Q: How does a binder cover a site where oily side chains lie among charged ones? It has to bury the first kind without leaving the second cut off from water and unpaired. The target here is an SMI1/KNR4 family protein from Caulobacterales, and the design is a 73-residue minibinder.

Target: MTIENLKQQVAAPDAPFEAFEGPWEPIEAELRTPLPQDYKDFVRLYGNGYFMEFLGIYVPRTSNPNTRFERNAPLISRMFLEAAEEDDEELTYPFWPTPSGLISFGATDNGDMLFWRAQGHPDTWRVVIWDRGLQTFEALDCDLTDFLAGLATGDIQPEAFPGDLLVCDHLFQPHTEGAGEE

Starting binder: MKLRLIAYVFAKFGRNGPLPFGEPINSDYSEEEQENLDELFALLEEYGVESFEEFLDLIKNGVPEEIREVLDR

Folding the sequences together gives this model.
């Protein structure tokens, strides 16, 4: 599905905060892979913000490092790989920088991690959710924009997510400068 | 290290900007886990940890025994 389907379900802000319009080549070089076109469209049109008062999608080059895509994707991979090695456990999926490994694109307020399974052409990548509470993976048969649209309509109800997700005042809110500071 | 706790620390540092601390969004935690989290954040404050990067640096450079003990619970 395209960004237009998401826009029909979740209005893009008139003034997106820290929207990223490129250049994409440096970002893709850091991740050693092309990235999905729907993700590029999303961060351009929506910017850095809060989805359904529950989750965030990382944006390249944000001033807050905690929302910065090229900072977080490698860091989250390192977290999972190091934890598995320390516990002498095998992960269900490979993780970036391993080919076809998971690449994190966002997280929830509960610490659930949102990934692409970077298998095949970037526009075919599917969403995988790590449930922090259960420490299990849930693979979904959707790309980023279908995932977000499905959350907004209630057609996608991940096991990790609260059942009252649609009880929110705003489906998308841009962050403001100095969010989390007084 | 317990990934469950580390991921929660990540989420709390990023929830409302650089240094937000707060209650869980839903009631996913047991009373014991909440007590462990409260102790962890009290220790992070005592050690002057103000960002997730500082937390990771602490773990990378040899986590203090007090913090390691909580993480290993």
């Amino acid at each position: 599905m395209t960004i237009e389907n998401l826009k029909q379900q979740v209005a893009a802000p008139d003034a997106p905060f820290e929207a990223f319009e490129g250049p994409w080549e440096p970002i893709e070089a850091e991740l050693r892979t092309p990235l999905p076109q729907d993700y590029k469209d999303f961060v351009r049109l929506y910017g850095n913000g809060y989805f359904m008062e529950f989750l965030g999608i990382y944006v390249p080059r944000t001033s807050n490092p905690n929302t910065r895509f090229e900072r977080n994707a490698p860091l989250i991979s390192r977290m999972f790989l190091e934890a598995a090695e320390e516990d002498d456990e095998e992960l269900t999926y490979p993780f970036w920088p391993t080919p076809s490994g998971l690449i994190s694109f966002g997280a929830t307020d509960n610490g659930d991690m949102l990934f692409w399974r970077a298998q095949g052409h970037p526009d075919t990548w599917r969403v995988v959710i790590w449930d922090r509470g259960l420490q299990t993976f849930e693979a979904l048969d959707c790309d980023l924009t279908d995932f977000l649209a499905g959350l907004a309509t209630g057609d996608i109800q991940p096991e990790a997510f609260p059942g009252d997700l649609l009880v929110c005042d705003h489906l998308f809110q841009p962050h403001t400068e100095g969010a989390g500071e007084e | 290290m317990k990934l469950r706790l580390i991921a929660y620390v990540f989420a709390k540092f990023g929830r409302n900007g650089p240094l937000p601390f707060g209650e869980p969004i839903n009631s996913d935690y047991s009373e014991e886990e909440q007590e462990n989290l409260d102790e962890l954040f009290a220790l992070l404050e005592e050690y002057g940890v103000e960002s997730f990067e500082e937390f990771l640096d602490l773990i990378k450079n040899g986590v203090p025994e007090e913090i390691r003990e909580v993480l290993d619970r």

A: A ranked series of mutants lets us explore that, each built on the best design so far and compared with it. All structures and binding effects are model predictions, so experiments might show something different.

Q: What happens with L3->E and R15->V in the binder's first helix?

A: The mutant ranks worse. L3 normally sits among the target's M79, F80, A83 and W130, while R15 forms a salt bridge with target D109. No reliable pose emerges, but burying a charge and losing an ion pair are both plausible costs.

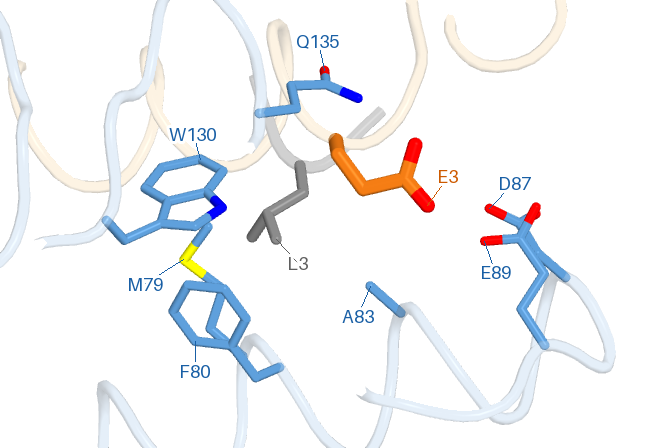
L3->E near target M79, F80, A83 and W130, with the old side chain gray, the new one orange and target residues blue. In every panel, a dashed line is a polar contact in that particular model; the text counts only contacts that most of the models share.

Q: And L3->I with F52->Y?

A: Predicted binding is reduced, and the binder's placement is uncertain. Isoleucine branches closer to the backbone than leucine, while tyrosine adds a hydroxyl where F52, in the third helix, meets the target's nonpolar L75 and M79. Either could spoil the fit.

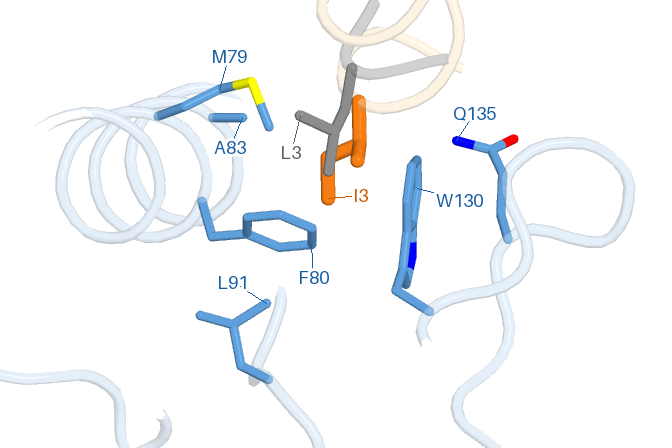
L3->I beside target M79, F80, A83 and W130.

Q: What about L3->A with A7->S?

A: It comes out behind in the prediction, again without a dependable pose. Alanine would fill less of L3's pocket, and serine puts a polar group where A7 rests against target W130 and R132. Their effects cannot be separated.

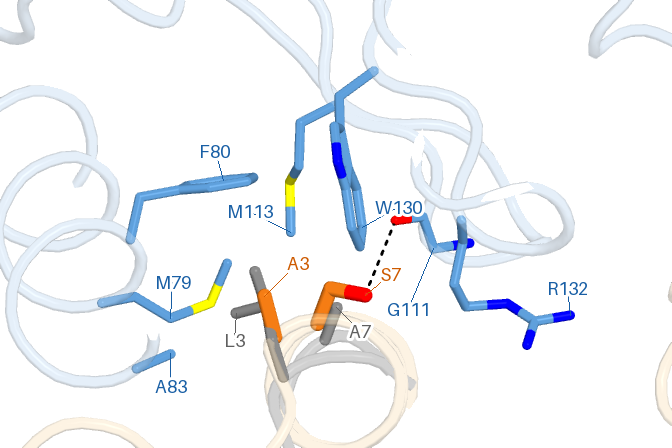
L3->A and A7->S with target M79, F80, W130 and R132.

Q: How do M1->R and N16->D fare?

A: Predicted binding is essentially unchanged. R1 gains a salt bridge to target E89, where M1 has no steady partner. D16 loses a faint contact with the target's tail, and binder R4 loses its backbone hydrogen bond with target R132. The starting design stays.

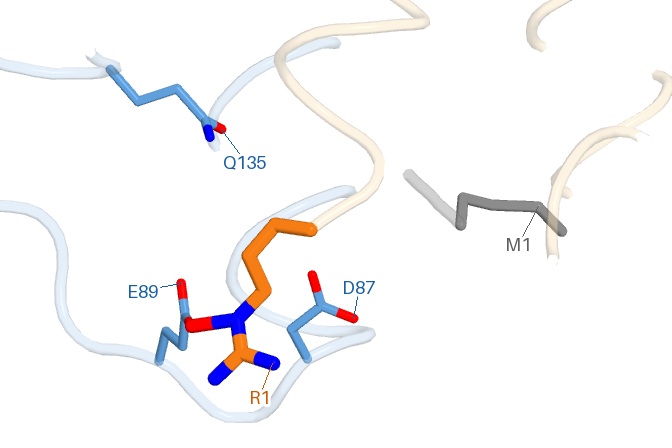
M1->R near target D87, E89 and Q135, with the old binder laid onto the new pose.

Q: What do F10->W and G14->F do?

A: The modelled interface improves. W10 keeps the contacts with target Y58, N72, I76 and M113 and adds a hydrogen bond to Y58. Where G14 only grazes target N66, F14 lies against G56, Y58, T67 and A107, probably filling unused space. Binder R15 and F21 also gain contacts with target Y50, and binder K60 pairs with target E82. Both replacements carry forward, with the credit undivided.

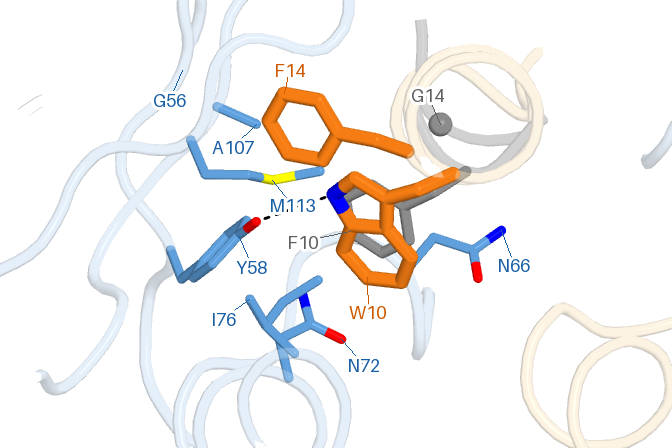
F10->W and G14->F among target G56, Y58, N72, I76 and A107.

Q: What about Y29->S in the binder's loop?

A: It ranks about the same and is not kept. Serine gives up the ring's contacts with target N110 and R132, and the pose shifts, taking binder F14 off target G56 and Y58. The tyrosine appears dispensable here.

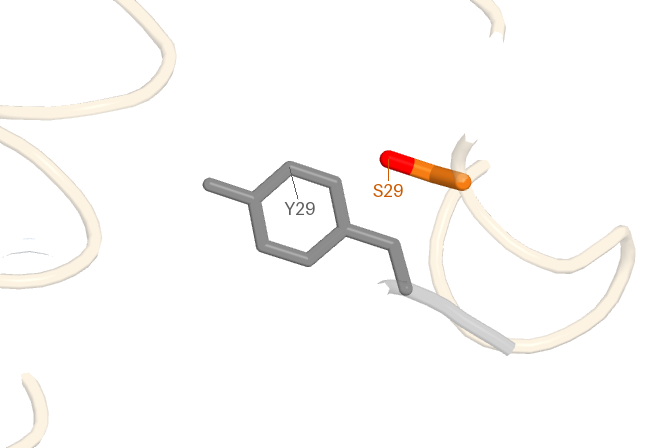
Y29->S, with the old binder superimposed on the new pose.

Q: And R4->Y with E50->Q?

A: This pair is predicted to impair binding. Y4 still touches target Q135 but loses R4's packing and backbone hydrogen bond with target R132. Binder F14 also leaves target T67, and binder F21 leaves target Y50. Position 50 of the binder has no steady contact either way, so suspicion falls on the tyrosine, though it is not isolated.

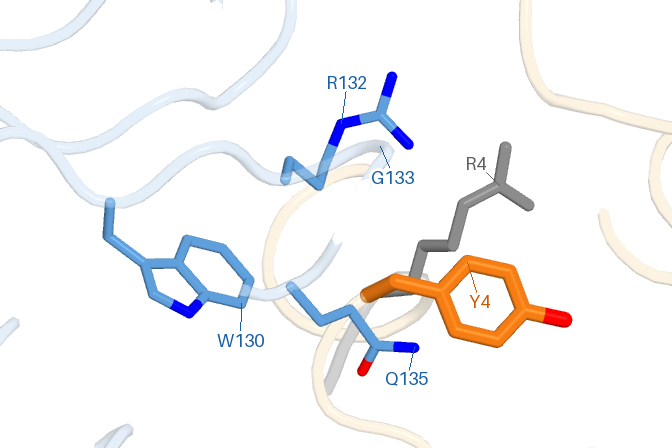
R4->Y near target W130, R132 and Q135.

Q: What if L3->I is paired with F21->Q?

A: The mutant ranks worse. I3 reaches the same target residues as L3, while Q21 loses the ring's contacts with target Y50 and H175. Both mutants containing I3 fall behind, which suggests that leucine's shape matters, but each includes another replacement.

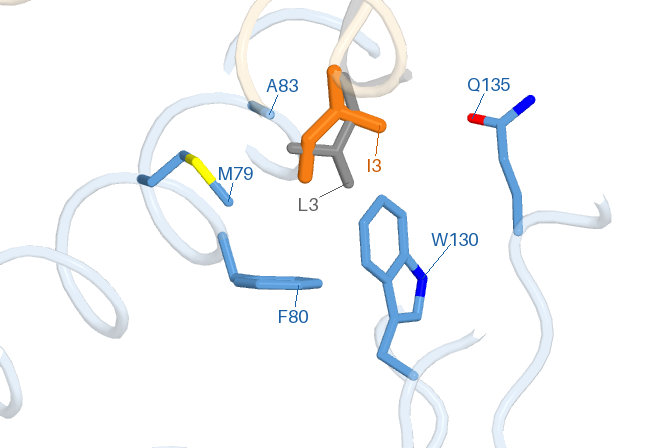
L3->I among target M79, F80, A83 and W130.

Q: How does A7->V with D28->Y compare?

A: The modelled interface deteriorates. V7 adds target M79, G111 and M113 to alanine's neighbors, but the pose shifts and binder W10 loses its packing and hydrogen bond with target Y58. Binder position 28 only brushes the target in either form. Valine may wedge the helix away, gaining local contacts at the expense of the overall fit.

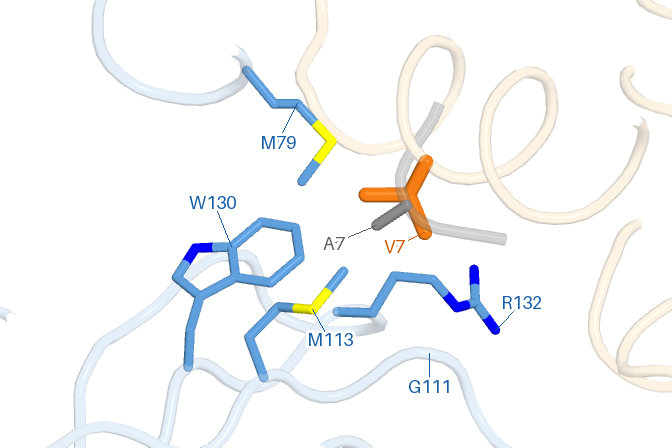
A7->V with target M79, G111, M113, W130 and R132.

Q: And F14->I with Y29->G?

A: Predicted binding is reduced. I14 touches only target N66, abandoning the patch under the phenyl ring, and G29 loses target N110 and R132. Since serine is tolerated at 29, losing F14 is the likelier cause, although glycine could also loosen the loop.

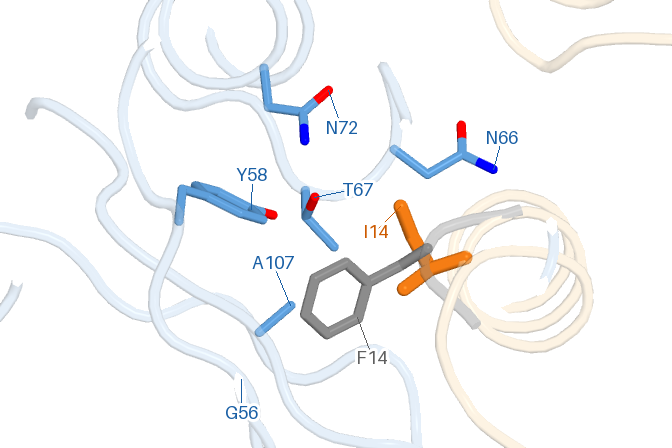
F14->I near target G56, Y58, N66, T67 and A107.

Q: What comes of L3->P with I25->L?

A: It ranks far worse, with no trustworthy pose. Binder I25 hardly reaches target M52, whereas L3 occupies the hydrophobic pocket. Proline probably fills that pocket poorly and may distort the start of the helix.

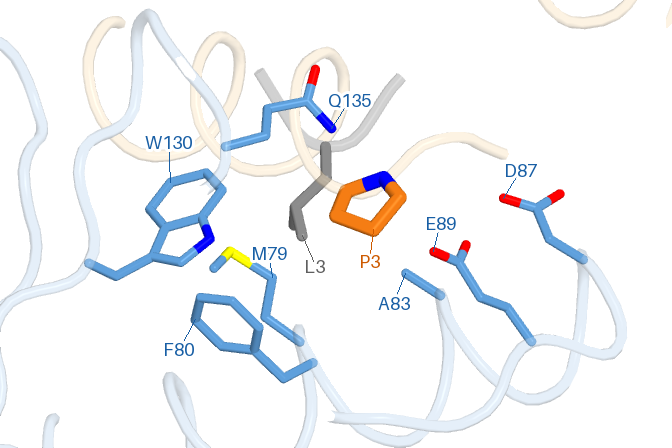
L3->P beside target M79, F80, A83 and W130.

Q: What about N16->K with L56->D?

A: Predicted binding is sharply reduced, and the new contacts cannot be assigned. N16 contacts E181 and E182 at the target's tail, while L56 lies against target L75, R78 and M79. Putting a short, charged aspartate on that largely oily surface seems costly, even with an arginine nearby. The lysine may contribute too.

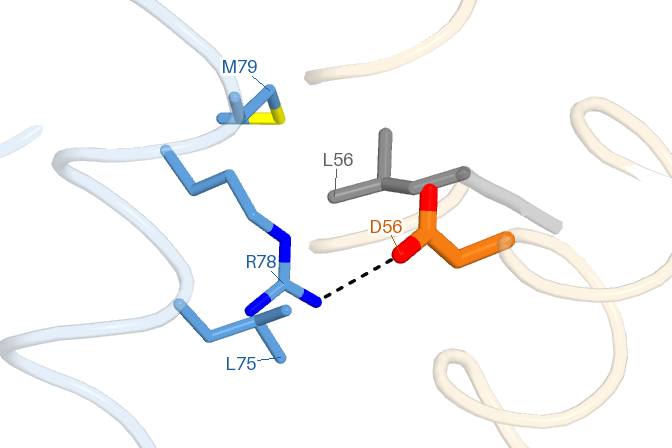
L56->D facing target L75, R78 and M79.

Q: And Y8->L alone?

A: It comes out far ahead in the prediction and becomes the best design so far. Both side chains lean on target R132, so the direct contacts do not explain the gain. In the binder's loop, N26 now meets target F54, D28 gains a backbone hydrogen bond with target N110, and Y29 leaves target R132. The smaller, helix-friendly leucine may let this region settle better.

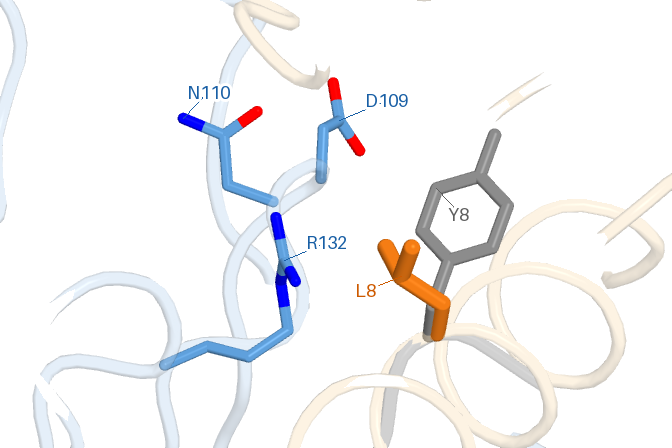
Y8->L near target D109, N110 and R132.

Q: What happens with K2->R and the reversal W10->F?

A: Predicted binding is improved, and both carry forward. R2 keeps lysine's salt bridge to target E86 and adds packing there. F10 gives up the hydrogen bond to target Y58 but keeps its neighbors and reaches target A107. Either replacement could be responsible, but that hydrogen bond appears unnecessary.

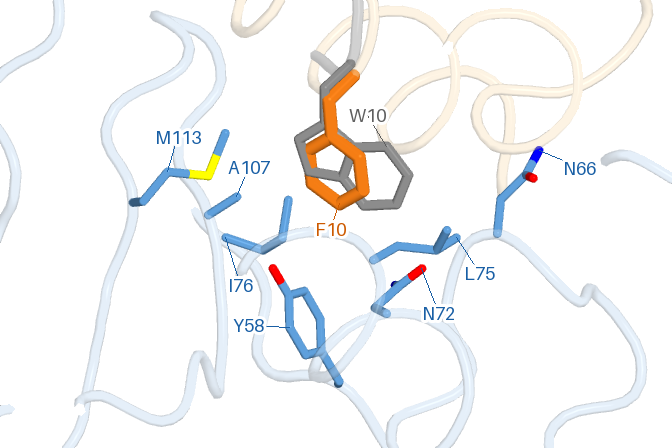
W10->F among target Y58, N72, I76, A107 and M113.

Q: How about M1->G with R15->E?

A: The ranking holds about level, and neither is kept. Binder position 1 makes only glancing contact either way. E15 loses the salt bridge to target D109 and most of the contact with target Y50. Perhaps that ion pair is worth little because water competes for both charges.

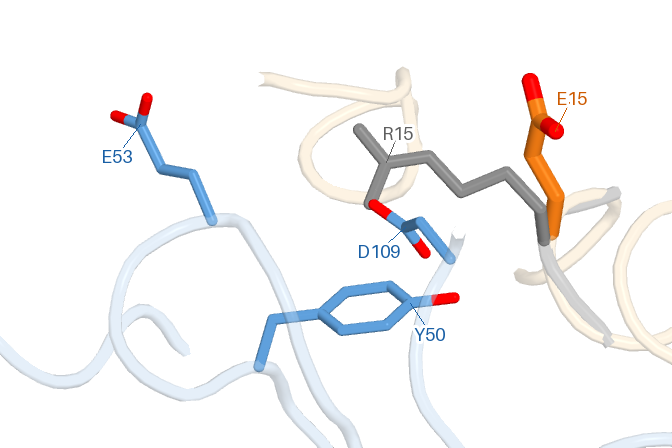
R15->E near target Y50, E53 and D109.

Q: And R4->D with S51->Q?

A: Predicted binding is about the same, so neither carries forward. D4 removes a positive charge beside target R132, and Q51 gains a hydrogen bond to target R71. Binder R4's backbone hydrogen bond disappears, however, as does binder R2's salt bridge to target E86. The gains and losses may cancel.

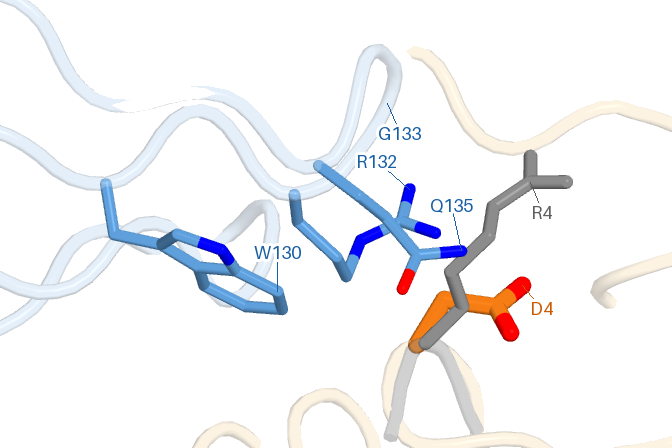
R4->D beside target W130, R132 and Q135.

Q: What does N26->Y do?

A: It leaves the ranking practically unchanged and is not adopted. N26 only skims target F54 and N110, whereas Y26 lies against target F54, P162, D164 and L165 and hydrogen bonds to the backbone of the latter two. The contacts do not explain why this brings no benefit.

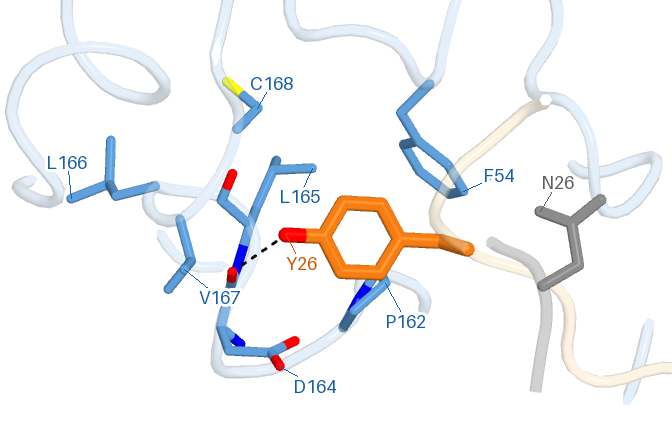
N26->Y with target F54, P162, D164 and L165.

Q: And F21->H?

A: It comes out roughly even in the prediction and is not kept. F21 now rests on target E53, while histidine finds no steady partner, suggesting that this loop contact contributes little.

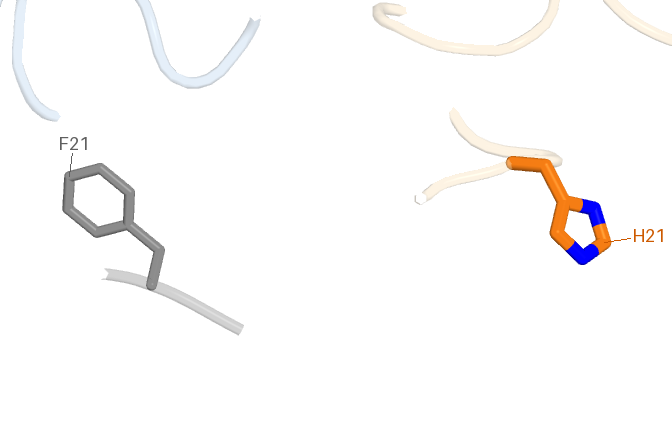
F21->H, with the old binder overlaid on the new pose.

Q: Which design is best overall?

A: The one carrying K2->R, Y8->L and G14->F, with position 10 back at phenylalanine. It ranks far better than the start, and its interface is confidently predicted.

Final binder: MRLRLIALVFAKFFRNGPLPFGEPINSDYSEEEQENLDELFALLEEYGVESFEEFLDLIKNGVPEEIREVLDR

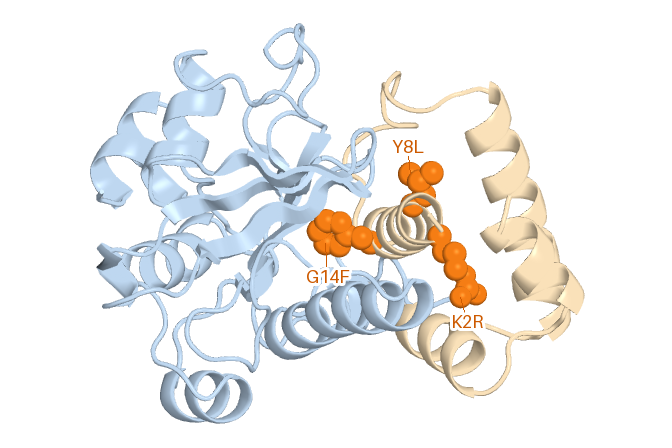
The whole final complex, with the target pale blue, the binder pale orange and side chains that differ from the start as orange spheres.

Q: So what does this target want from a binder?

A: The predictions favor a first helix with closely sized nonpolar side chains. Binder L3 fits among target M79, F80, A83 and W130, a small A7 sits against target W130, and the rings of F10 and F14 cover the area around target Y58. Leucine in place of tyrosine at binder position 8, beside target R132, gives the clearest single gain. From the third helix, F52 and L56 extend the oily contact around target M79.

Around that core, binder R2, E33, E53, D57 and K60 pair with target E86, R132, R71, R78 and E82, respectively, though adding or removing a peripheral contact often changes little. Judging from paired replacements, the predictions disfavor charge, proline, a smaller side chain or branching near the backbone at binder position 3, serine or valine at 7, tyrosine at 4 or 52, loss of the ring at 14, and an acid at 56.